# Antibody mutations against a Mycoplasmatota YlxR family protein

Target, a YlxR family protein from Mycoplasmatota: MKIYKRRCIIAREQFPVNELIRFVMTQNKEIKIDFLNSKTRIHGRGAYVENKEDKIRQVLDKKLLNRAFKTNIDKAVYQQLSAEMELEWQKKKKENQI

Starting antibody Fv, numbered sequentially along each chain: VH: QVQLVQSGAEVKKPGSSVKVSCKASGGSLDDYIISWVRQAPGQGLEYLGYIVPIVGYTRYNQKFKGRVTITADKSTSTAYMELSSLRSEDTAVYYCARTDYFLLGDDDSDYWGQGTMVTVSS VL: DVVMTQSPLSLPVTLGQPASISCRSSQSLLDDDGNTWLYWFQQRPGQSPRRLIYKVSNRDSGVPDRFSGSGSGTDFTLKISRVEAEDVGVYYCMQKHEFPYTFGQGTKLEIK

Modelled complex:
Amino acid sequence: MKIYKRRCIIAREQFPVNELIRFVMTQNKEIKIDFLNSKTRIHGRGAYVENKEDKIRQVLDKKLLNRAFKTNIDKAVYQQLSAEMELEWQKKKKENQI
Amino acid sequence: QVQLVQSGAEVKKPGSSVKVSCKASGGSLDDYIISWVRQAPGQGLEYLGYIVPIVGYTRYNQKFKGRVTITADKSTSTAYMELSSLRSEDTAVYYCARTDYFLLGDDDSDYWGQGTMVTVSS
Amino acid sequence: DVVMTQSPLSLPVTLGQPASISCRSSQSLLDDDGNTWLYWFQQRPGQSPRRLIYKVSNRDSGVPDRFSGSGSGTDFTLKISRVEAEDVGVYYCMQKHEFPYTFGQGTKLEIK
Repeated sequence: MKIYKRRCIIAREQFPVNELIRFVMTQNKEIKIDFLNSKTRIHGRGAYVENKEDKIRQVLDKKLLNRAFKTNIDKAVYQQLSAEMELEWQKKKKENQI
Repeated sequence: QVQLVQSGAEVKKPGSSVKVSCKASGGSLDDYIISWVRQAPGQGLEYLGYIVPIVGYTRYNQKFKGRVTITADKSTSTAYMELSSLRSEDTAVYYCARTDYFLLGDDDSDYWGQGTMVTVSS
Repeated sequence: DVVMTQSPLSLPVTLGQPASISCRSSQSLLDDDGNTWLYWFQQRPGQSPRRLIYKVSNRDSGVPDRFSGSGSGTDFTLKISRVEAEDVGVYYCMQKHEFPYTFGQGTKLEIK
């Protein structure tokens, strides 16, 4: 079974999609997170980032999505994305505890 | 309009090091990827590596691993390439080039500095 | 490393006539999202390289429409429909599919 690759916006190198997360700008200009853990995809323009806390924090703190999507994204949207990622990381910590 | 201005020509002895600067005008280094490419006299182009200044990510061609260091100073909008343990075959024109960091293939821009001649001779 | 092979290496052309430069890669430059990472550069005598074409067929801003790129997979072509005196120089193909990014050997275009 072949794992498809996509380019990370930080490293500009290909990574298997199971090592990435995808930020999506939908047709309605909403910004969503696609964790790439199912065969169902969120429709829209994608920006891929290595699924590592330090990389994702850099993307959100430095507002790299503004540049990736060529648009000005409200601070409130970045705050919502950060909160969503913090919850996902806390969820993973709980799953790793027995 | 962004311009890349490189430091002047250098004459170096074998075994020494050279550090070439590349100053970006008209914008922040955080907007770009800075690449380094060289061209020996009468020869083709050879890629050394790049830096993504906004996050400090670097990548080096394995041919030069251990001898090439690429850095950036955001306060002066200047990128640097240092090549150590110089040999005569390192005699070349060294170019910096930039592309827009976040234009993932839609409308990618590419600007080159004027080049810096580095001559390695006894 | 991906090896990029150009032909011809020397290309004398009569003014106003077409020119064609071939570039072949040692592996496919097509990635899984459908992008093909093949580029063309021009280096006029005494100047820095200038990008002409990005991702096979897209002309950069300010590049005359007499330049066109085509190809897929491993085989690519740069065409100049009517060569002008200002087109003298060396042309390089380059891949950004796999690091280190690599260039072809160059094709020197000269006016006969």

All structures and binding effects described here are computed predictions, not measurements.

1. What does heavy-chain I54K, in CDR-H2, do to the starting design? It ranks worse, so the start remains the current lead. Lysine keeps isoleucine's backbone hydrogen bond to target K62 and its packing against K62 and L64, but heavy-chain D30 loses a backbone bond to target R67. A positive charge may be unwelcome beside these basic residues.

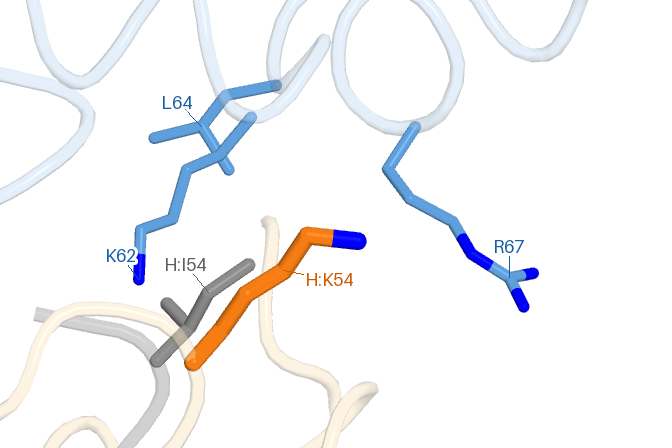
Heavy-chain I54K near target K62, L64 and R67, with the old side chain gray, the new one orange and target residues blue. Here and below, any dashes link polar atoms that lie close in one sampled model; only those that persist from model to model count as bonds in the text.

2. How does heavy-chain F102W fare with light-chain D33R and W37Y? The candidate ranks about level and is set aside. In CDR-H3, tryptophan stays against target R67, gives up L64 and gains a backbone bond to R12. In CDR-L1, tyrosine preserves packing on target R7, while arginine still meets target R6 but brings a like charge. Gains and losses may cancel.

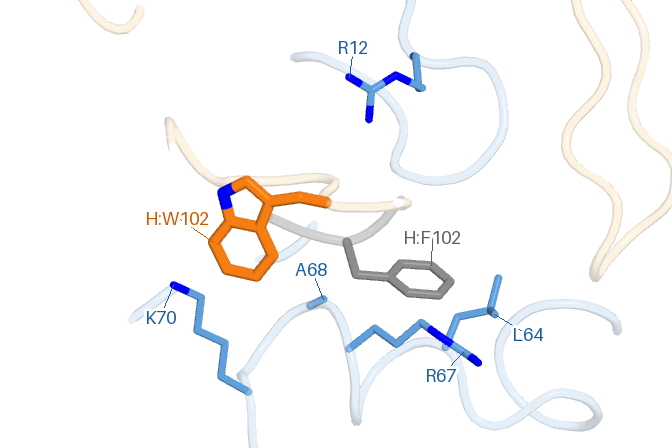
Heavy-chain F102W with target R12, L64, R67, A68 and K70.

3. Does heavy-chain I54V matter? Its predicted effect is neutral, and isoleucine stays. Valine loses the backbone bond to target K62 yet still rests against K62 and L64, suggesting that either branched hydrophobic residue suits this spot.

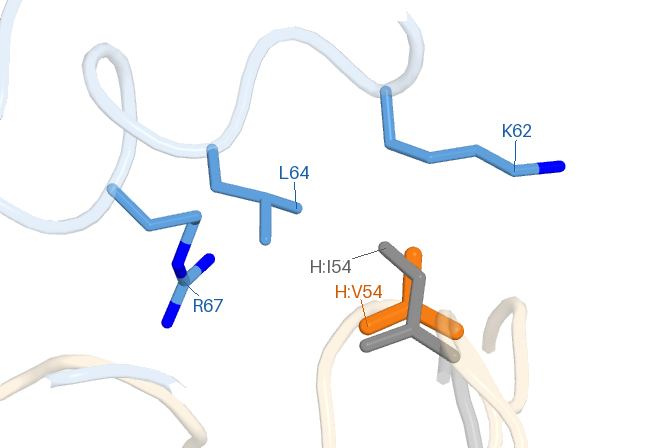
Heavy-chain I54V beside target K62, L64 and R67.

4. What follows from light-chain H97N, in CDR-L3? It is predicted to improve binding and becomes the current lead. Histidine only grazes target R7 and Q14, whereas asparagine hydrogen-bonds to both through its side chain and backbone. This network around the compact amide probably outweighs the lost backbone bond from light-chain K96 to target R7.

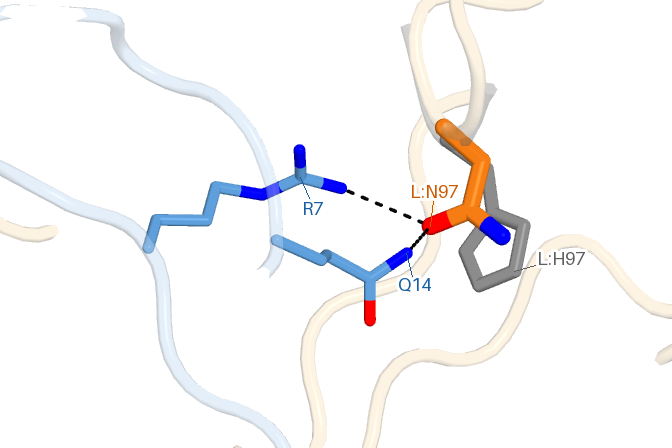
Light-chain H97N with target R7 and Q14.

5. What about light-chain D33E with K96R? The pair outperforms the current lead in silico, and both are carried forward. Glutamate retains aspartate's packing and salt bridge with target R6, and arginine, like lysine, hardly reaches target R7. Heavy-chain Y101 gains packing on target I9, while heavy-chain L104 loses target R45 and A68. These contacts neither clearly explain the gain nor single out a mutation.

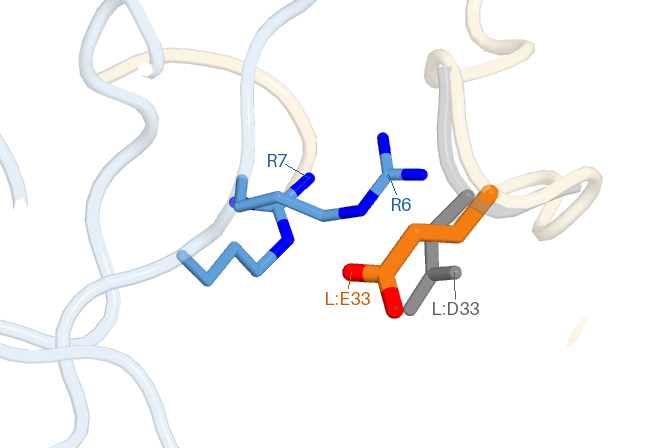
Light-chain D33E beside target R6 and R7.

6. How do heavy-chain Y101I and F102E perform with light-chain W37Y? They rank far worse and are dropped. In the current lead, heavy-chain Y101 bonds to the backbone of target I9 and I10, heavy-chain F102 lies against target L64, R67 and A68, and light-chain W37 covers target R7. The candidate cannot be placed reliably on the target, so its contacts are unknown. Losing the hydroxyl and putting a charge near nonpolar residues could both contribute.

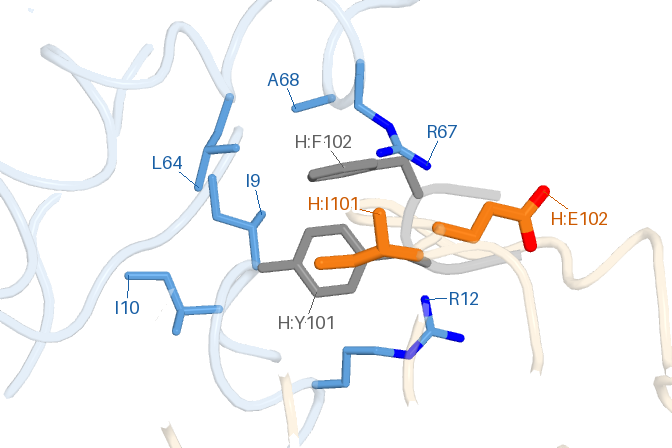
Heavy-chain Y101I and F102E with target I9, I10, R12, L64, R67 and A68.

7. What is the effect of light-chain E33Q plus W37Y? They are expected to hurt, and neither is kept. Glutamine still touches target R6 but cannot form the salt bridge, while tyrosine keeps the packing on target R7 and adds a hydrogen bond. Heavy-chain Y101 also loses contacts with target I9 and I10. The missing charge is a plausible cause, though it is not tested alone.

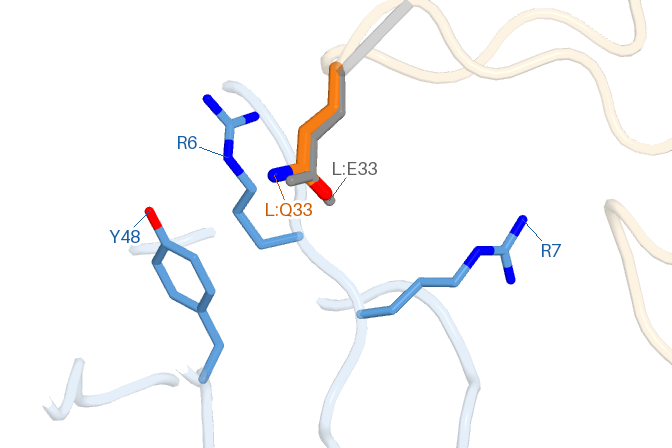
Light-chain E33Q near target R6, R7 and Y48.

8. Does heavy-chain G56D, in CDR-H2, shift the ranking? The ranking is essentially unchanged, so the current lead stands. Neither residue makes a lasting target contact. Heavy-chain R59 gains packing on target E13, and heavy-chain Y101 sheds the same contacts as in candidate 7, suggesting that their loss need not be costly.

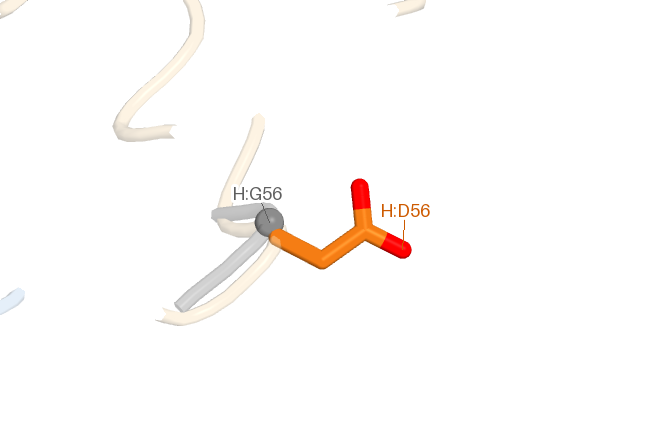
Heavy-chain G56D, with no target residue close enough to draw.

9. What happens with heavy-chain D30T and light-chain Y101F? The predicted effect is negative, and both are discarded. In CDR-H1, threonine gives up a marginal contact with target R67. In CDR-L3, phenylalanine loses tyrosine's hydrogen bond and packing with target E13 and merely brushes R12. The absent hydroxyl seems the likelier cause, but the pairing leaves that open.

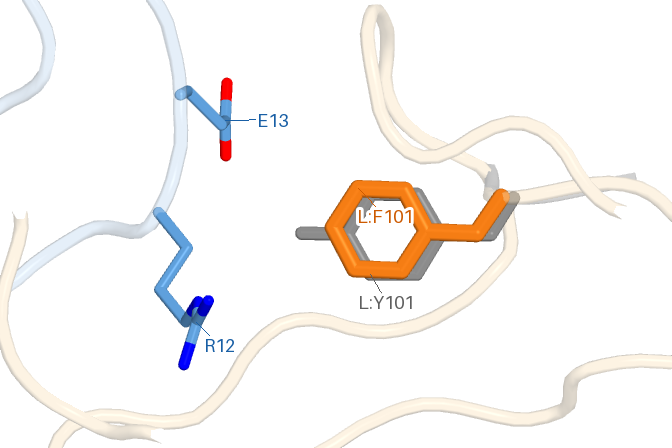
Light-chain Y101F beside target R12 and E13.

10. Where does heavy-chain Y57V with light-chain D32S and N97H rank? It ranks far worse and is not adopted. In CDR-H2, valine holds target I10 and K55 but loses A11. In CDR-L1, serine keeps the bond to the target K5 backbone and adds one to R6, but forfeits the K2 salt bridge and Y4 packing. Of asparagine's bonds, histidine retains only the backbone bond to target Q14. That reversal of candidate 4 probably contributes alongside the other losses.

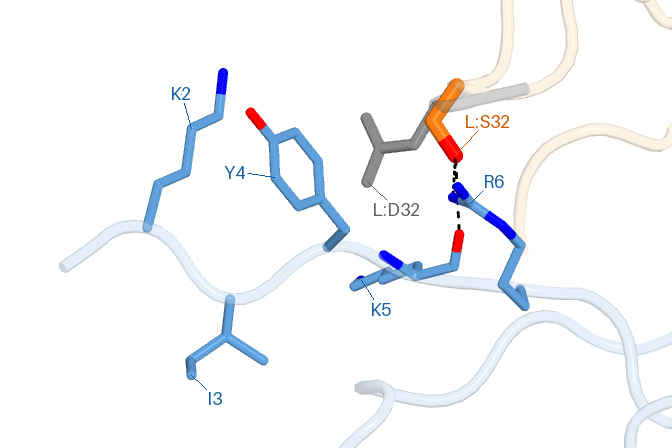
Light-chain D32S with target K2, I3, Y4, K5 and R6.

11. How does light-chain N97S compare with the current lead? It underperforms in silico, so asparagine stays. The hydrogen bonds to target R7 and Q14 vanish, leaving a faint touch on R7. Serine is polar too, but is probably too short to bridge them.

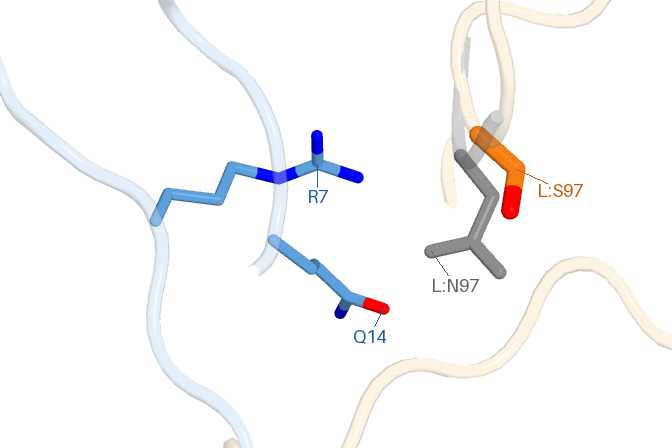
Light-chain N97S near target R7 and Q14.

12. What comes of heavy-chain I33E and F102H with light-chain N97D? They are predicted to impair binding greatly and are left behind. In CDR-H1, glutamate adds a salt bridge to the existing packing on target R12. Aspartate forms one with target R7 but loses the backbone bond to Q14. Histidine leaves target L64, R67 and A68 for K70. Uncovering that patch may matter more than the new salt bridges, although no mutation is isolated.

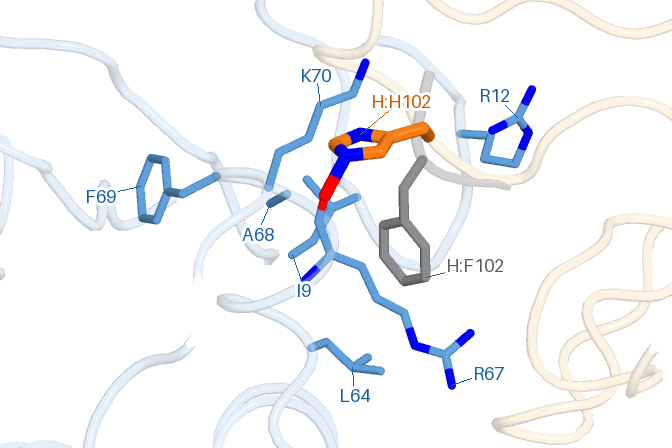
Heavy-chain F102H with nearby target residues, including L64, R67, A68 and K70.

13. Do heavy-chain Y50R and L103M make a difference? The candidate roughly ties with the current lead, which is retained. In CDR-H2, arginine keeps the bond to the target A11 backbone and trades a hydrogen bond with E13 for a salt bridge and packing. In CDR-H3, methionine loses leucine's slight contact with target K70. Either tyrosine or arginine may be an adequate partner for target E13.

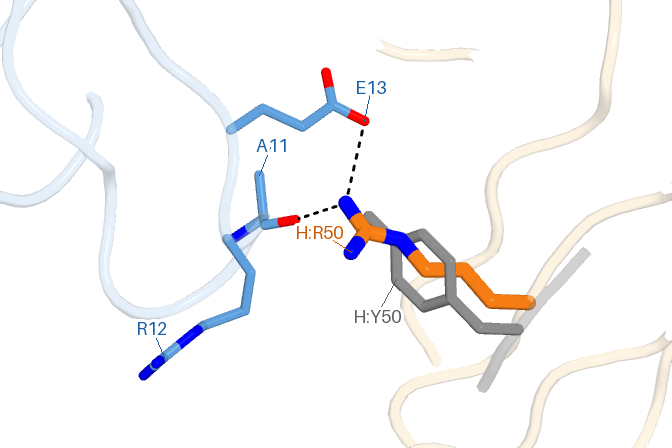
Heavy-chain Y50R beside target A11, R12 and E13.

14. What does light-chain R96Q do? It is expected to hurt, so arginine remains. Glutamine makes a backbone bond to target R7, which arginine scarcely reaches, and light-chain Y101 gains a bond to the target R12 backbone. Heavy-chain Y101 loses contacts with target I9 and I10, but it also does so in neutral candidates. The contacts do not explain this result.

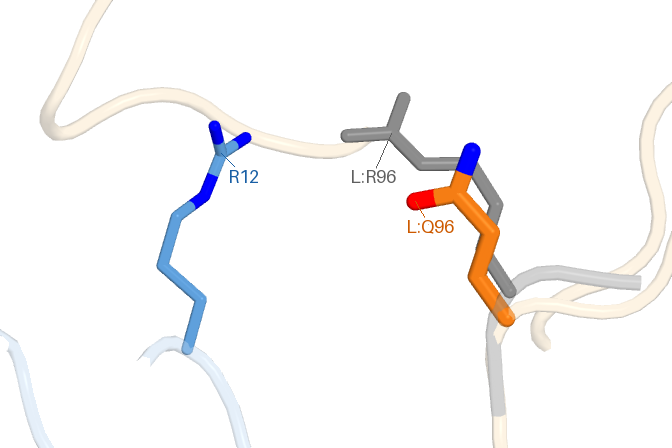
Light-chain R96Q with target R12.

15. How do heavy-chain G56D, T99R and F102I fare together? The candidate ranks better and becomes the current lead. Positions 56 and 99 make no persistent target contact before or after. Isoleucine exchanges phenylalanine's packing on target L64, R67 and A68 for a backbone bond to R12, while heavy-chain L103 settles against target I9, L64 and A68. CDR-H3 appears to rearrange so that leucine covers the hydrophobic patch. G56D alone is neutral, and no single mutation can take the credit.

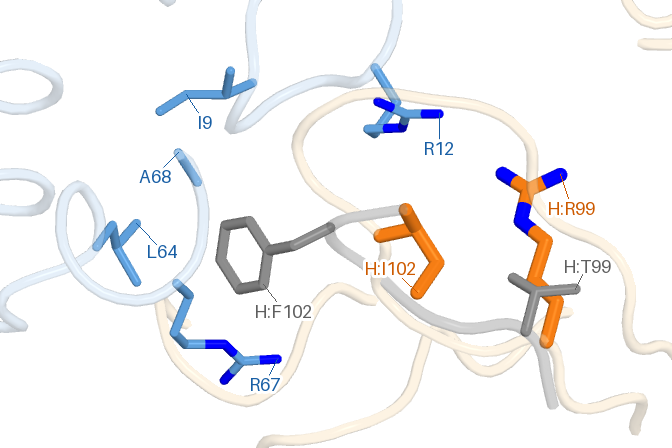
Heavy-chain F102I and T99R with target I9, R12, L64, R67 and A68.

Candidate 15 is the best overall and ranks far better than the start, with a confidently predicted interface. It carries heavy-chain G56D, T99R and F102I and light-chain D33E, K96R and H97N.

Final design: VH: QVQLVQSGAEVKKPGSSVKVSCKASGGSLDDYIISWVRQAPGQGLEYLGYIVPIVDYTRYNQKFKGRVTITADKSTSTAYMELSSLRSEDTAVYYCARRDYILLGDDDSDYWGQGTMVTVSS VL: DVVMTQSPLSLPVTLGQPASISCRSSQSLLDDEGNTWLYWFQQRPGQSPRRLIYKVSNRDSGVPDRFSGSGSGTDFTLKISRVEAEDVGVYYCMQRNEFPYTFGQGTKLEIK

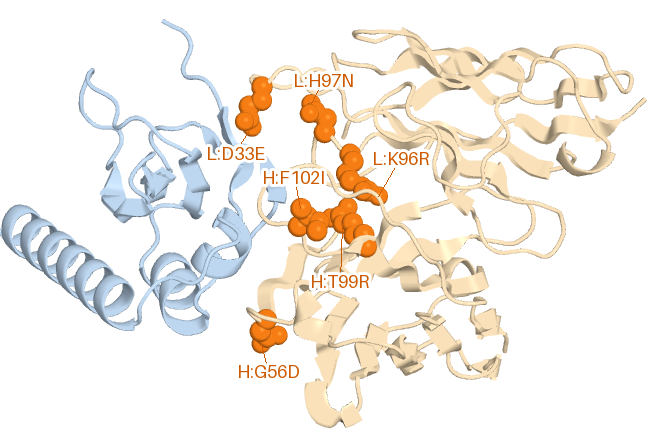
The final complex, with the target pale blue, the binder pale orange and side chains that differ from the start as orange spheres.

Against this target, the predictions favor an acidic CDR-L1, with light-chain D31, D32 and E33 pairing with target R7, K2 and R6, respectively, and aromatic light-chain W37 resting on target R7. The clearest preference is light-chain N97, whose amide links target R7 and Q14. Arginine is preferred to glutamine at light-chain 96, for unclear reasons. Target E13 appears to want hydrogen-bond donors, supplied by light-chain Y101 and heavy-chain Y50.

The heavy chain provides most of the modelled nonpolar cover. Its I54 meets target L64, its Y57 meets target I10 and A11, and its L103 and L104 spread over target I9, A47, L64, A68 and F69. Heavy-chain Y101 bonds to the target I9 backbone, and the CDR-H3 backbone holds target R12.

The predictions disfavor lysine at heavy-chain 54 and serine or histidine at light-chain 97. Less certainly, since the evidence comes from combined mutations, they argue against removing the CDR-L1 acids or either Y101 hydroxyl, shrinking heavy-chain Y57, or placing glutamate or histidine at heavy-chain 102.